# Reading the interface between a minibinder and a SPOR domain-containing protein

Our target is a SPOR domain-containing protein from Desulfobacteria, possibly just one domain of it: MKIPCNHDKNLNNILQKRTNYYALIRGPSYGSLDFVDREEIRTAIREKLESHGIRFQEYTWVWDEDDRCLLLVGTFENEEEANQCIKRYESMGFKTCIKTSLSGSANI

Our starting design is a minibinder of 82 residues: SEMRYILRRAAKLLGYVKVKDKEEKQKLVEKTERAVNGEDVDINELIQDIKNFADKFEKQMSKKAARLLRKDIATLERLARQ

The two are predicted to dock like this:
């Protein structure tokens, strides 16, 4: 029997493993694009956000296993909050996704 | 801050472009990086230095690189007025 009785509440919290849900704007794949082309992609996403009144103090750019440009727009402890977050961006015309792990990140 | 984010972008773009006067470019990259790192740099002077660089070397940059640099300059000017 793997899970012990309820008297070990701290162990149960550890074994439940907290899952982060990352709300992301999905951009195109970087592929073999050079720095200027990748920067153009990021600039287009920022400008679309700005057209909807959204300006971040910092932009956390990440990528996935397909070398796809992703912008982190929220980190949540439950999936429903992440779903509500991406619905807002989808209403602005962004493609989005939710991930539970991030493959890599770059600042700019 | 948004100012620091845009300065960091500008510094990387400046380092990327290939221009004949590499010493002038490198001095500007270093000044921009000092501002990113929180050193005491006159921001309005730096913005003007970047504008002057863009004017002087526009034909040596790709059209896309020049356009992106001009966007960064415009954003920095707006942020400096706030």
């Amino acid at each position: 029997m793997k899970i012990p009785c309820n008297h070990d509440k701290n162990l149960n919290n550890i074994l439940q493993k907290r899952t982060n849900y990352y709300a992301l704007i999905r951009g195109p794949s970087y592929g073999s694009l050079d720095f200027v082309d990748r920067e153009e992609i990021r600039t287009a996403i920022r400008e679309k956000l700005e057209s909807h009144g959204i300006r971040f103090q910092e932009y956390t750019w990440v990528w996935d296993e397909d070398d796809r440009c992703l912008l982190l727009v929220g980190t949540f402890e439950n999936e429903e909050e992440a779903n509500q977050c991406i619905k807002r961006y989808e209403s602005m015309g962004f493609k989005t996704c939710i991930k539970t792990s991030l493959s890599g990140s770059a600042n700019i | 801050s948004e100012m620091r984010y845009i300065l960091r972008r500008a510094a990387k773009l400046l380092g990327y472009v290939k221009v004949k006067d590499k010493e002038e470019k490198q001095k500007l990259v270093e000044k921009t990086e000092r501002a990113v790192n929180g050193e005491d740099v006159d921001i309005n002077e730096l913005i003007q230095d970047i504008k002057n660089f863009a004017d002087k070397f526009e034909k040596q940059m790709s059209k896309k690189a020049a356009r992106l640099l001009r966007k960064d300059i415009a954003t920095l000017e707006r942020l400096a007025r706030q």

Let's look at the site. A target helix presents hydrophobic F35 and V36, acidic D37, E39, E40, E47 and E50, polar T43 and basic R46. Beside it lie a loop from R55 to Y59, W61 on a strand, and the terminal N107 and I108. The binder meets this surface with helices 1 and 4.

Every structure and every shift in binding here is computed, and none has been checked by experiment. A script picks the mutations, and we compare each variant with the parent, meaning the best design so far.

## R8Y/R9K

We begin on binder helix 1, where R8 forms a salt bridge with the target's E58. R9 pairs with the target's E39 and hydrogen bonds to T43, close to the like-charged R46. Together, R8Y/R9K is predicted to destabilize the complex greatly.

Y8 rests on the target's I108 instead. K9 keeps the E39 bridge and leans on R46, but the T43 bond goes, as does a backbone bond from binder E2 to target Q57. Lost polar contacts probably explain the drop, though we can't apportion it between the mutations.

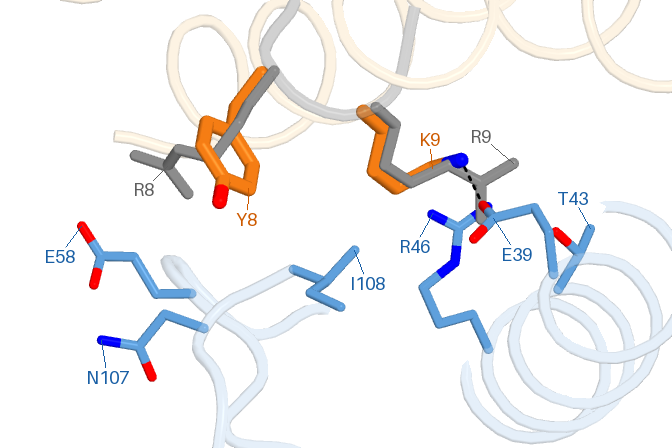
R8Y/R9K near the target's E39, T43, R46 and E58, with old side chains gray, new ones orange and target residues blue. Dashes in these pictures mark polar contacts in a single prediction; the discussion ignores those that don't recur across predictions.

## L13G

Binder L13 lies against the target's F35. With glycine here, the variant comes out far behind in the prediction. No reliable pose emerges. Glycine leaves nothing to cover the aromatic ring and favors helices poorly, and either could be responsible.

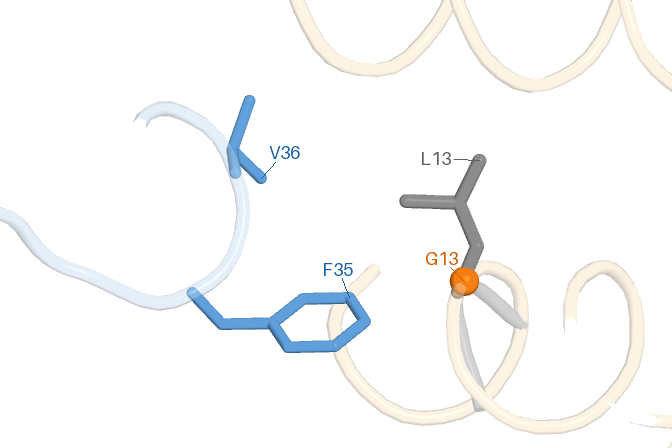
L13G, overlaid on the parent's pose, beside the target's F35 and V36.

## R9W

Now R9 changes alone, putting tryptophan in place of the binder's link to target E39 and T43. The variant comes out behind. W9 lies against the target's F35, E39 and R42, while binder D72 ends up near the like-charged E39. The added packing apparently cannot repay the lost salt bridge and hydrogen bond.

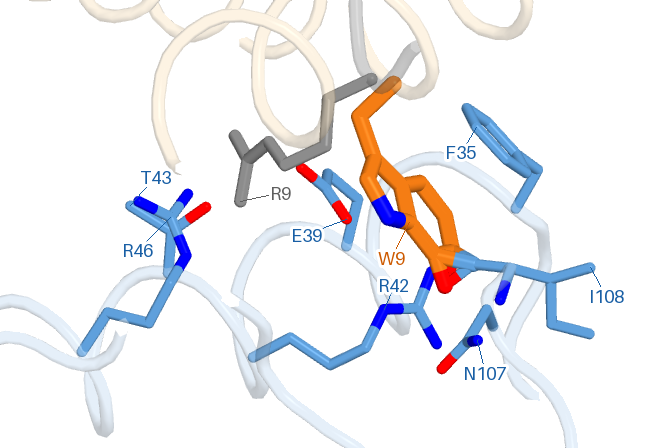
R9W with the target's F35, E39, R42, T43 and R46.

## Y5N

Binder Y5 nestles against the target's R46, E58 and Y59 and hydrogen bonds to W61. Asparagine here is predicted to destabilize the complex severely, and the binder's placement becomes uncertain. Asparagine can hydrogen bond too, but it probably lacks the reach and broad face that let tyrosine do both jobs.

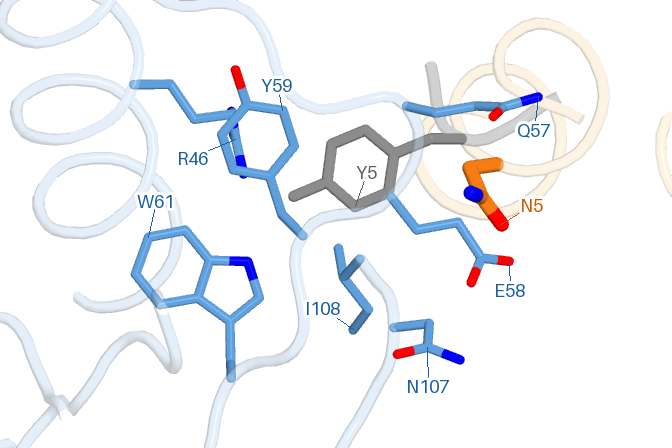
Y5N among the target's R46, E58, Y59 and W61.

## R9Y

This time tyrosine replaces the binder arginine that holds target E39 and T43. The prediction puts it far behind the parent.

Y9 contacts the target's E39, R46 and I108. Its neighbors shift too: binder R8 trades its E58 bridge for contact with I108, and Y5 leaves R46. Both aromatics give up R9's polar bonds, and this further disturbance may be why tyrosine costs more.

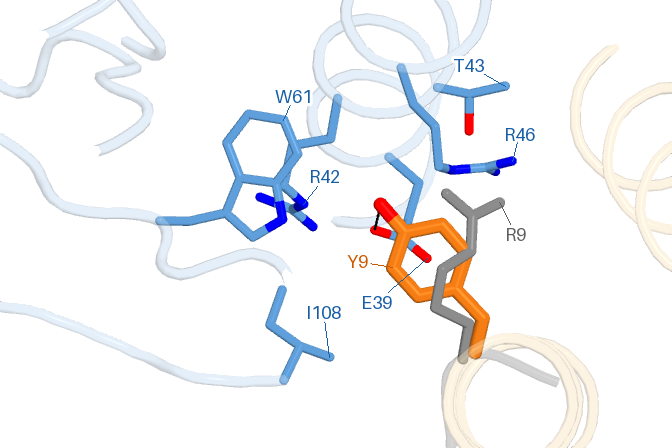
R9Y with the target's E39, T43, R46 and I108.

## K12E/K64L

Binder K12 touches the target's F35. Over on helix 4, K64 lies across target V36 and E40, with salt bridges to D37 and E40. The pair is predicted to destabilize the complex sharply, leaving no dependable pose. Both mutations remove positive charge facing an acidic helix, a plausible cause, although their effects can't be separated.

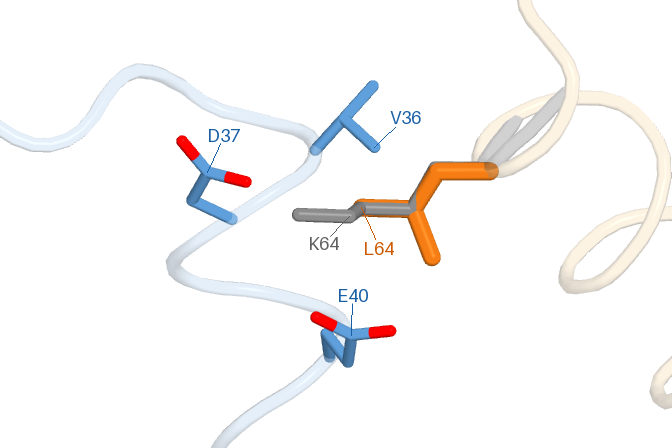
K64L, overlaid on the parent's pose, near the target's V36, D37 and E40.

## R78P

Near the binder's C-terminus, R78 sits close to another positive side chain, the target's R55. Proline here is predicted to stabilize the complex, and R78P becomes the parent.

P78 makes no lasting contact with the target, so the gain likely comes from relieving repulsion. Proline usually disrupts helices, but this near the chain's end it may do little harm.

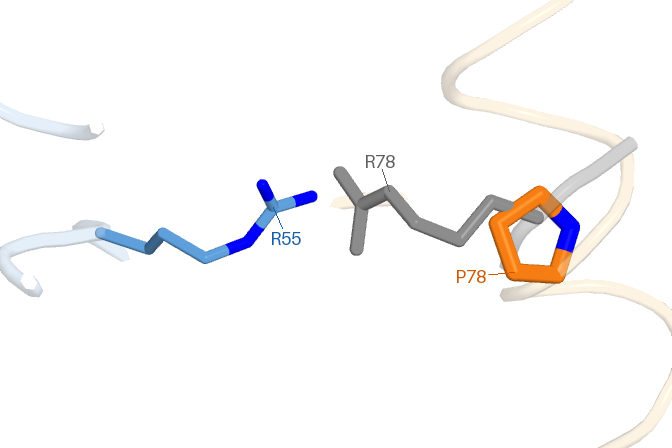
R78P and the target's R55.

## E2R

Binder E2 bridges to the target's R55, sits near the like-charged E50, and shares a backbone hydrogen bond with Q57. Reversing its charge puts the variant behind in the prediction.

R2 gains a bridge to target E50 and still bonds to Q57, but now crowds the positive R46 and R55. Binder Y5 also loses its packing on R46, and R9 its packing on E39. The target's arginines seem to matter more here than its glutamate.

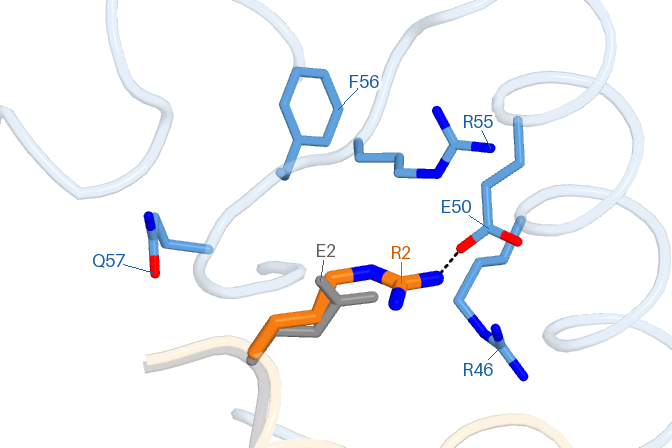
E2R among the target's R46, E50, R55 and Q57.

## R8H/L68F

Binder R8 pairs with the target's E58, while L68 fits against E39, E40 and T43 on the target helix. This variant comes out a long way behind, without a trustworthy pose. Histidine is short and mostly neutral, and phenylalanine may be too bulky between the helices. Either could do the damage.

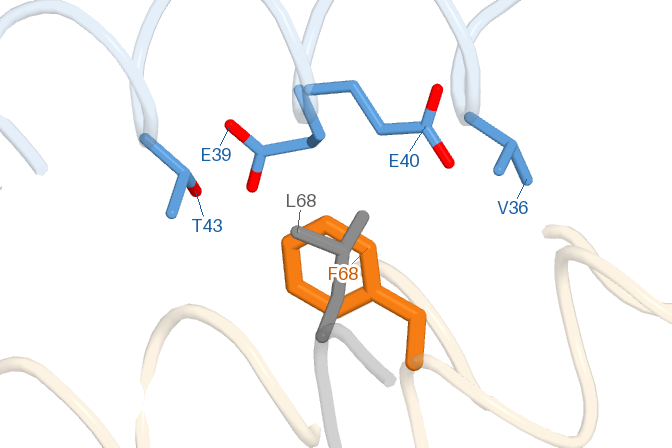
L68F against the target's V36, E39, E40 and T43.

## E2P/K64E

Here we change binder E2, which holds target R55 and Q57, along with K64, which covers target V36 and E40 and bridges to D37. The predicted result is a strongly destabilized complex with no settled pose. Proline has neither a charge nor a backbone NH, and E64 would face acidic neighbors, so both are suspects.

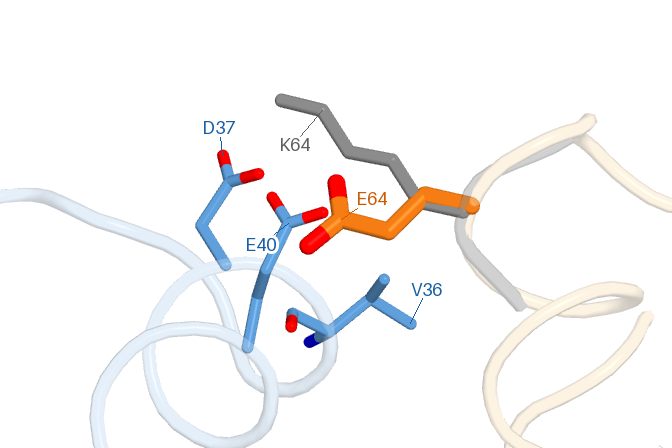
K64E, overlaid on the parent's pose, with the target's V36, D37 and E40.

## S1V/K12R

Binder S1 makes a backbone hydrogen bond to target E58, and K12 touches the target's F35 and I108. In the prediction, the pair falls behind the parent.

R12 keeps that packing and adds a salt bridge to target E39. But V1 has no persistent contact, and binder E2 loses its backbone bond to Q57. Loosening the N-terminus may outweigh the new bridge, though neither mutation is tested alone.

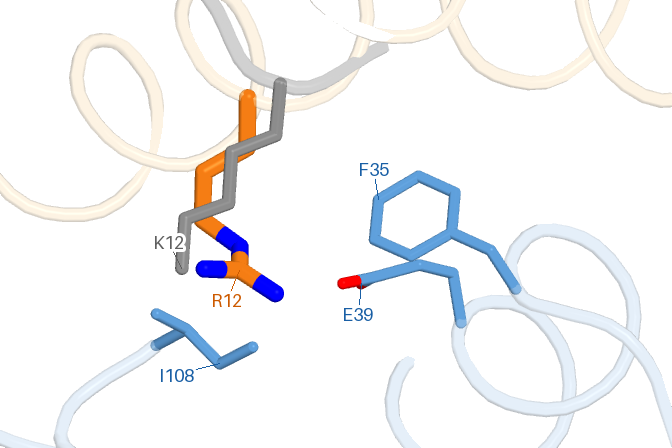
K12R with the target's F35, E39 and I108.

## R8Q

Now only R8, the binder's partner for target E58, changes. Glutamine is predicted to destabilize the complex substantially. Q8 finds no regular partner, and binder R9 stops packing against target E39. Since tyrosine and histidine also appear in losing variants, this position probably benefits from a long, positive side chain.

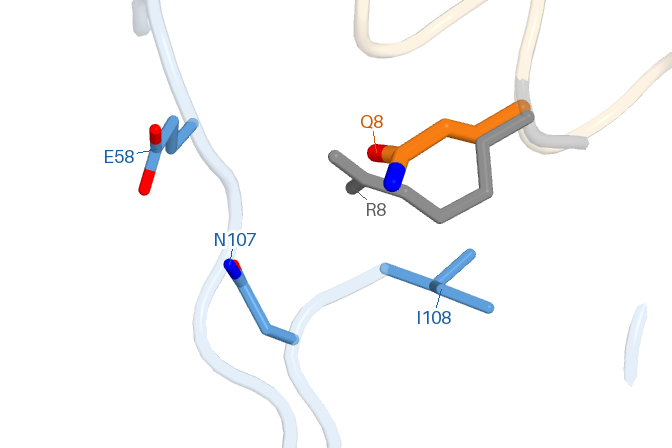
R8Q near the target's E58, N107 and I108.

## K64R

Binder K64, against target V36 and E40 and paired with D37, becomes arginine. The variant comes out far behind, and its pose is unreliable. The charge is unchanged, so charge alone can't be the issue. The larger guanidinium group may fit poorly, but the contacts don't settle it.

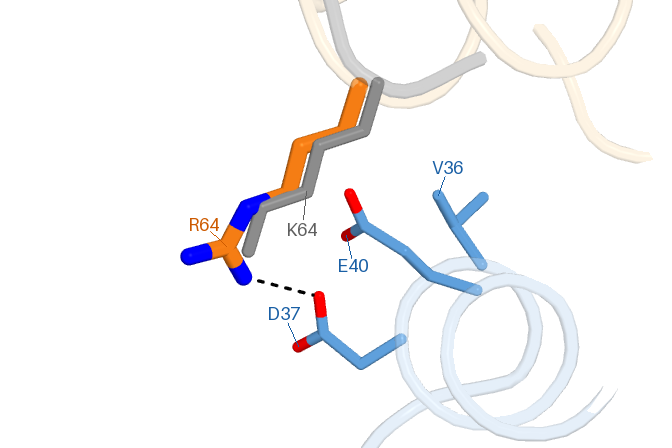
K64R beside the target's V36, D37 and E40.

## I6E/Y16K

Binder I6 only grazes the target's R46. Y16 lies over target F35 and V36 and hydrogen bonds to D34. This variant comes out ahead in the prediction, so we carry both mutations forward.

E6 forms a salt bridge with target R46, while K16 keeps only the F35 contact. Around them, binder A65 meets V36, and Y5 gains packing on E58 while leaving R46. Binder E2 moves away from E50 and swaps its backbone bond to Q57 for packing. The new bridge is an attractive explanation, but the mutations arrive together, so neither can claim the gain.

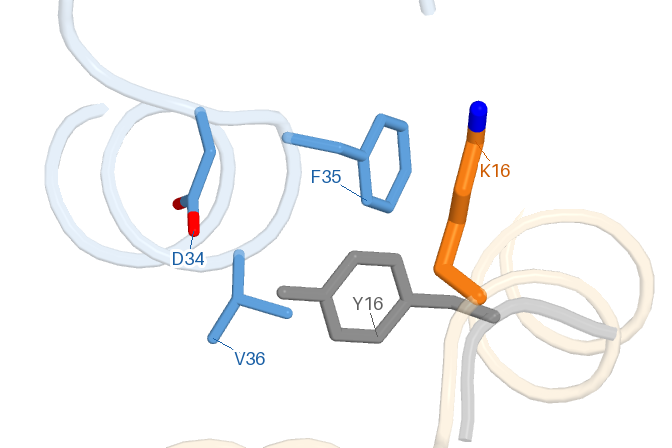
Y16K with the target's D34, F35 and V36.

## E2M

In this parent, binder E2 pairs with target R55 and rests on Q57. Methionine is predicted to destabilize the complex heavily, and no convincing pose remains. It offers length without charge, which suggests, as E2R did, that the acid is what counts.

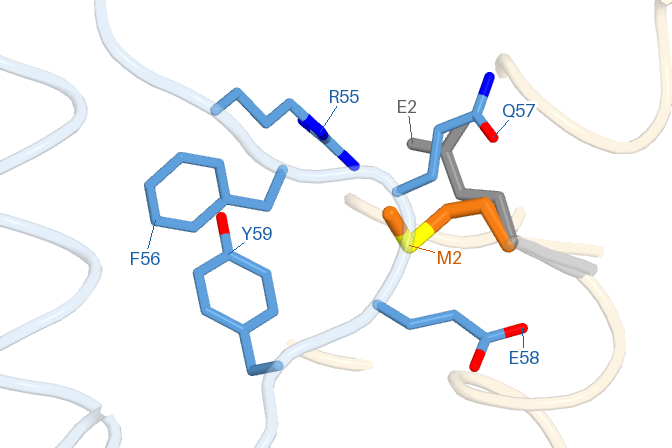
E2M, overlaid on the parent's pose, along the target's loop from R55 to Y59.

## T75D

On binder helix 4, T75 just brushes the target's R46 and R55. With aspartate, the variant comes out ahead and becomes the parent.

D75 bridges to both arginines, despite lying near the target's acidic E50. Binder E6 now reaches R55 too, and R67 pairs with target E47, although K71 comes near the like-charged R55. Turning a marginal contact into charge pairing likely drives the predicted gain.

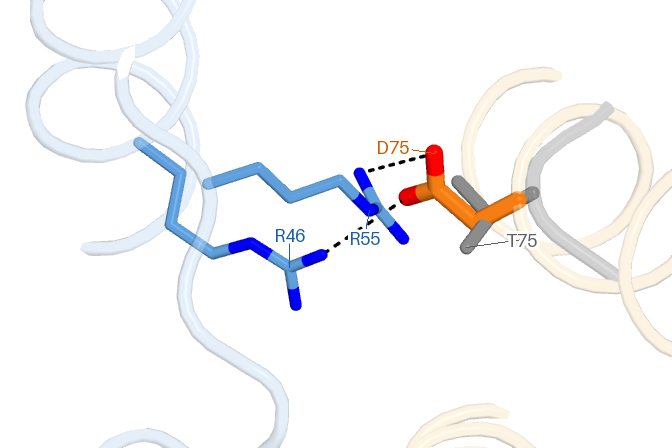
T75D with the target's R46 and R55.

## E2Q/R9D

Binder E2 engages target R55 and Q57, and R9 engages target E39 and T43. Changing both is predicted to destabilize the complex greatly, and the pose is no longer dependable. Glutamine removes one charge pair, while aspartate would turn the other into repulsion. We can't tell which matters more.

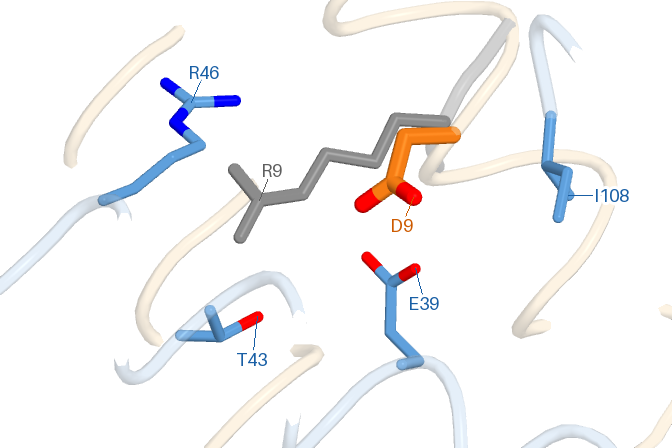
R9D, overlaid on the parent's pose, near the target's E39, T43 and R46.

## E6V

Binder E6 now bridges to both target R46 and R55. Valine lands far behind in the prediction, with no credible pose. Like the original isoleucine, it is branched and uncharged, so the result suggests that this parent relies on the acid.

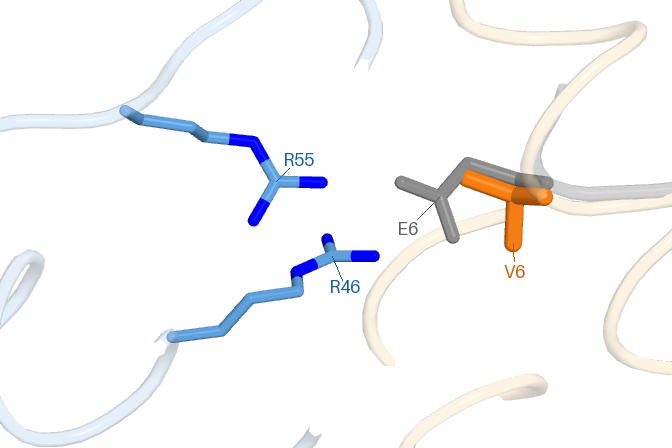
E6V, overlaid on the parent's pose, beside the target's R46 and R55.

## K64S

Binder K64 covers target V36 and E40 and bridges to D37 and E40. With serine, the variant comes out about level in the prediction, and the parent stays.

S64 touches target E40 and hydrogen bonds to it. So the lysine's salt bridges appear dispensable, at least in this parent. Fit and a suitable hydrogen bond donor may matter more than charge, though the leucine, glutamate and arginine variants had earlier parents.

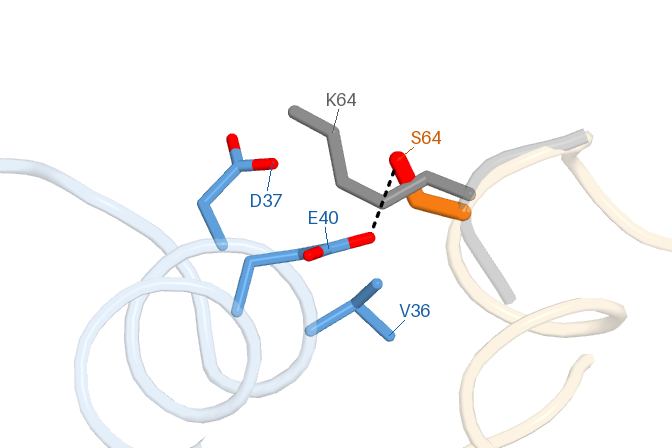
K64S with the target's V36, D37 and E40.

## What this target asks of a binder

The best design overall carries I6E/Y16K/T75D/R78P: SEMRYELRRAAKLLGKVKVKDKEEKQKLVEKTERAVNGEDVDINELIQDIKNFADKFEKQMSKKAARLLRKDIADLEPLARQ

It comes out far ahead of the starting design in the prediction, with a confidently modelled interface.

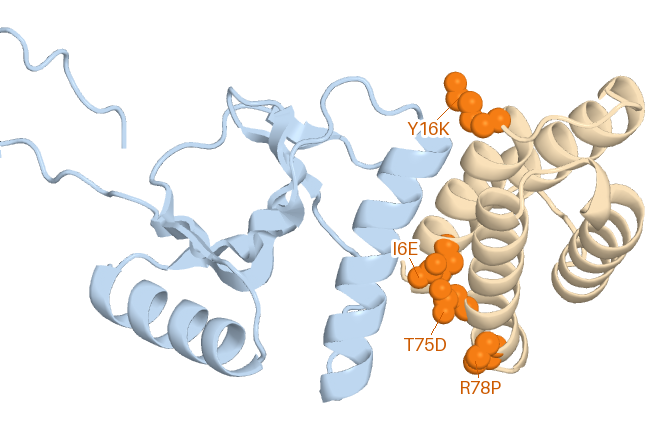
The final complex, with the target pale blue, the binder pale orange and side chains that differ from the start as orange spheres.

So what do the predictions favor? First, acids at binder positions 2, 6 and 75, facing the target's R46 and R55, and no arginine at 2 or 78. Second, arginine at binder position 9 for target E39 and T43. Arginine is also preferred at binder position 8, although its E58 bridge is not evident in the final model.

Third, they favor keeping the packing: binder Y5 against target E58, Y59 and W61, and L13 against F35, flanked by K12 and K16. Binder L68 also sits against the target helix, though it is never changed alone. At binder position 64, lysine or serine serves.

The changes to avoid are shrinking binder residues 5 or 13, putting aromatics at 9 or arginine at 64, and removing the acids at 2 or 6. Across this site, the predictions favor matching charge patch by patch while preserving the close packing.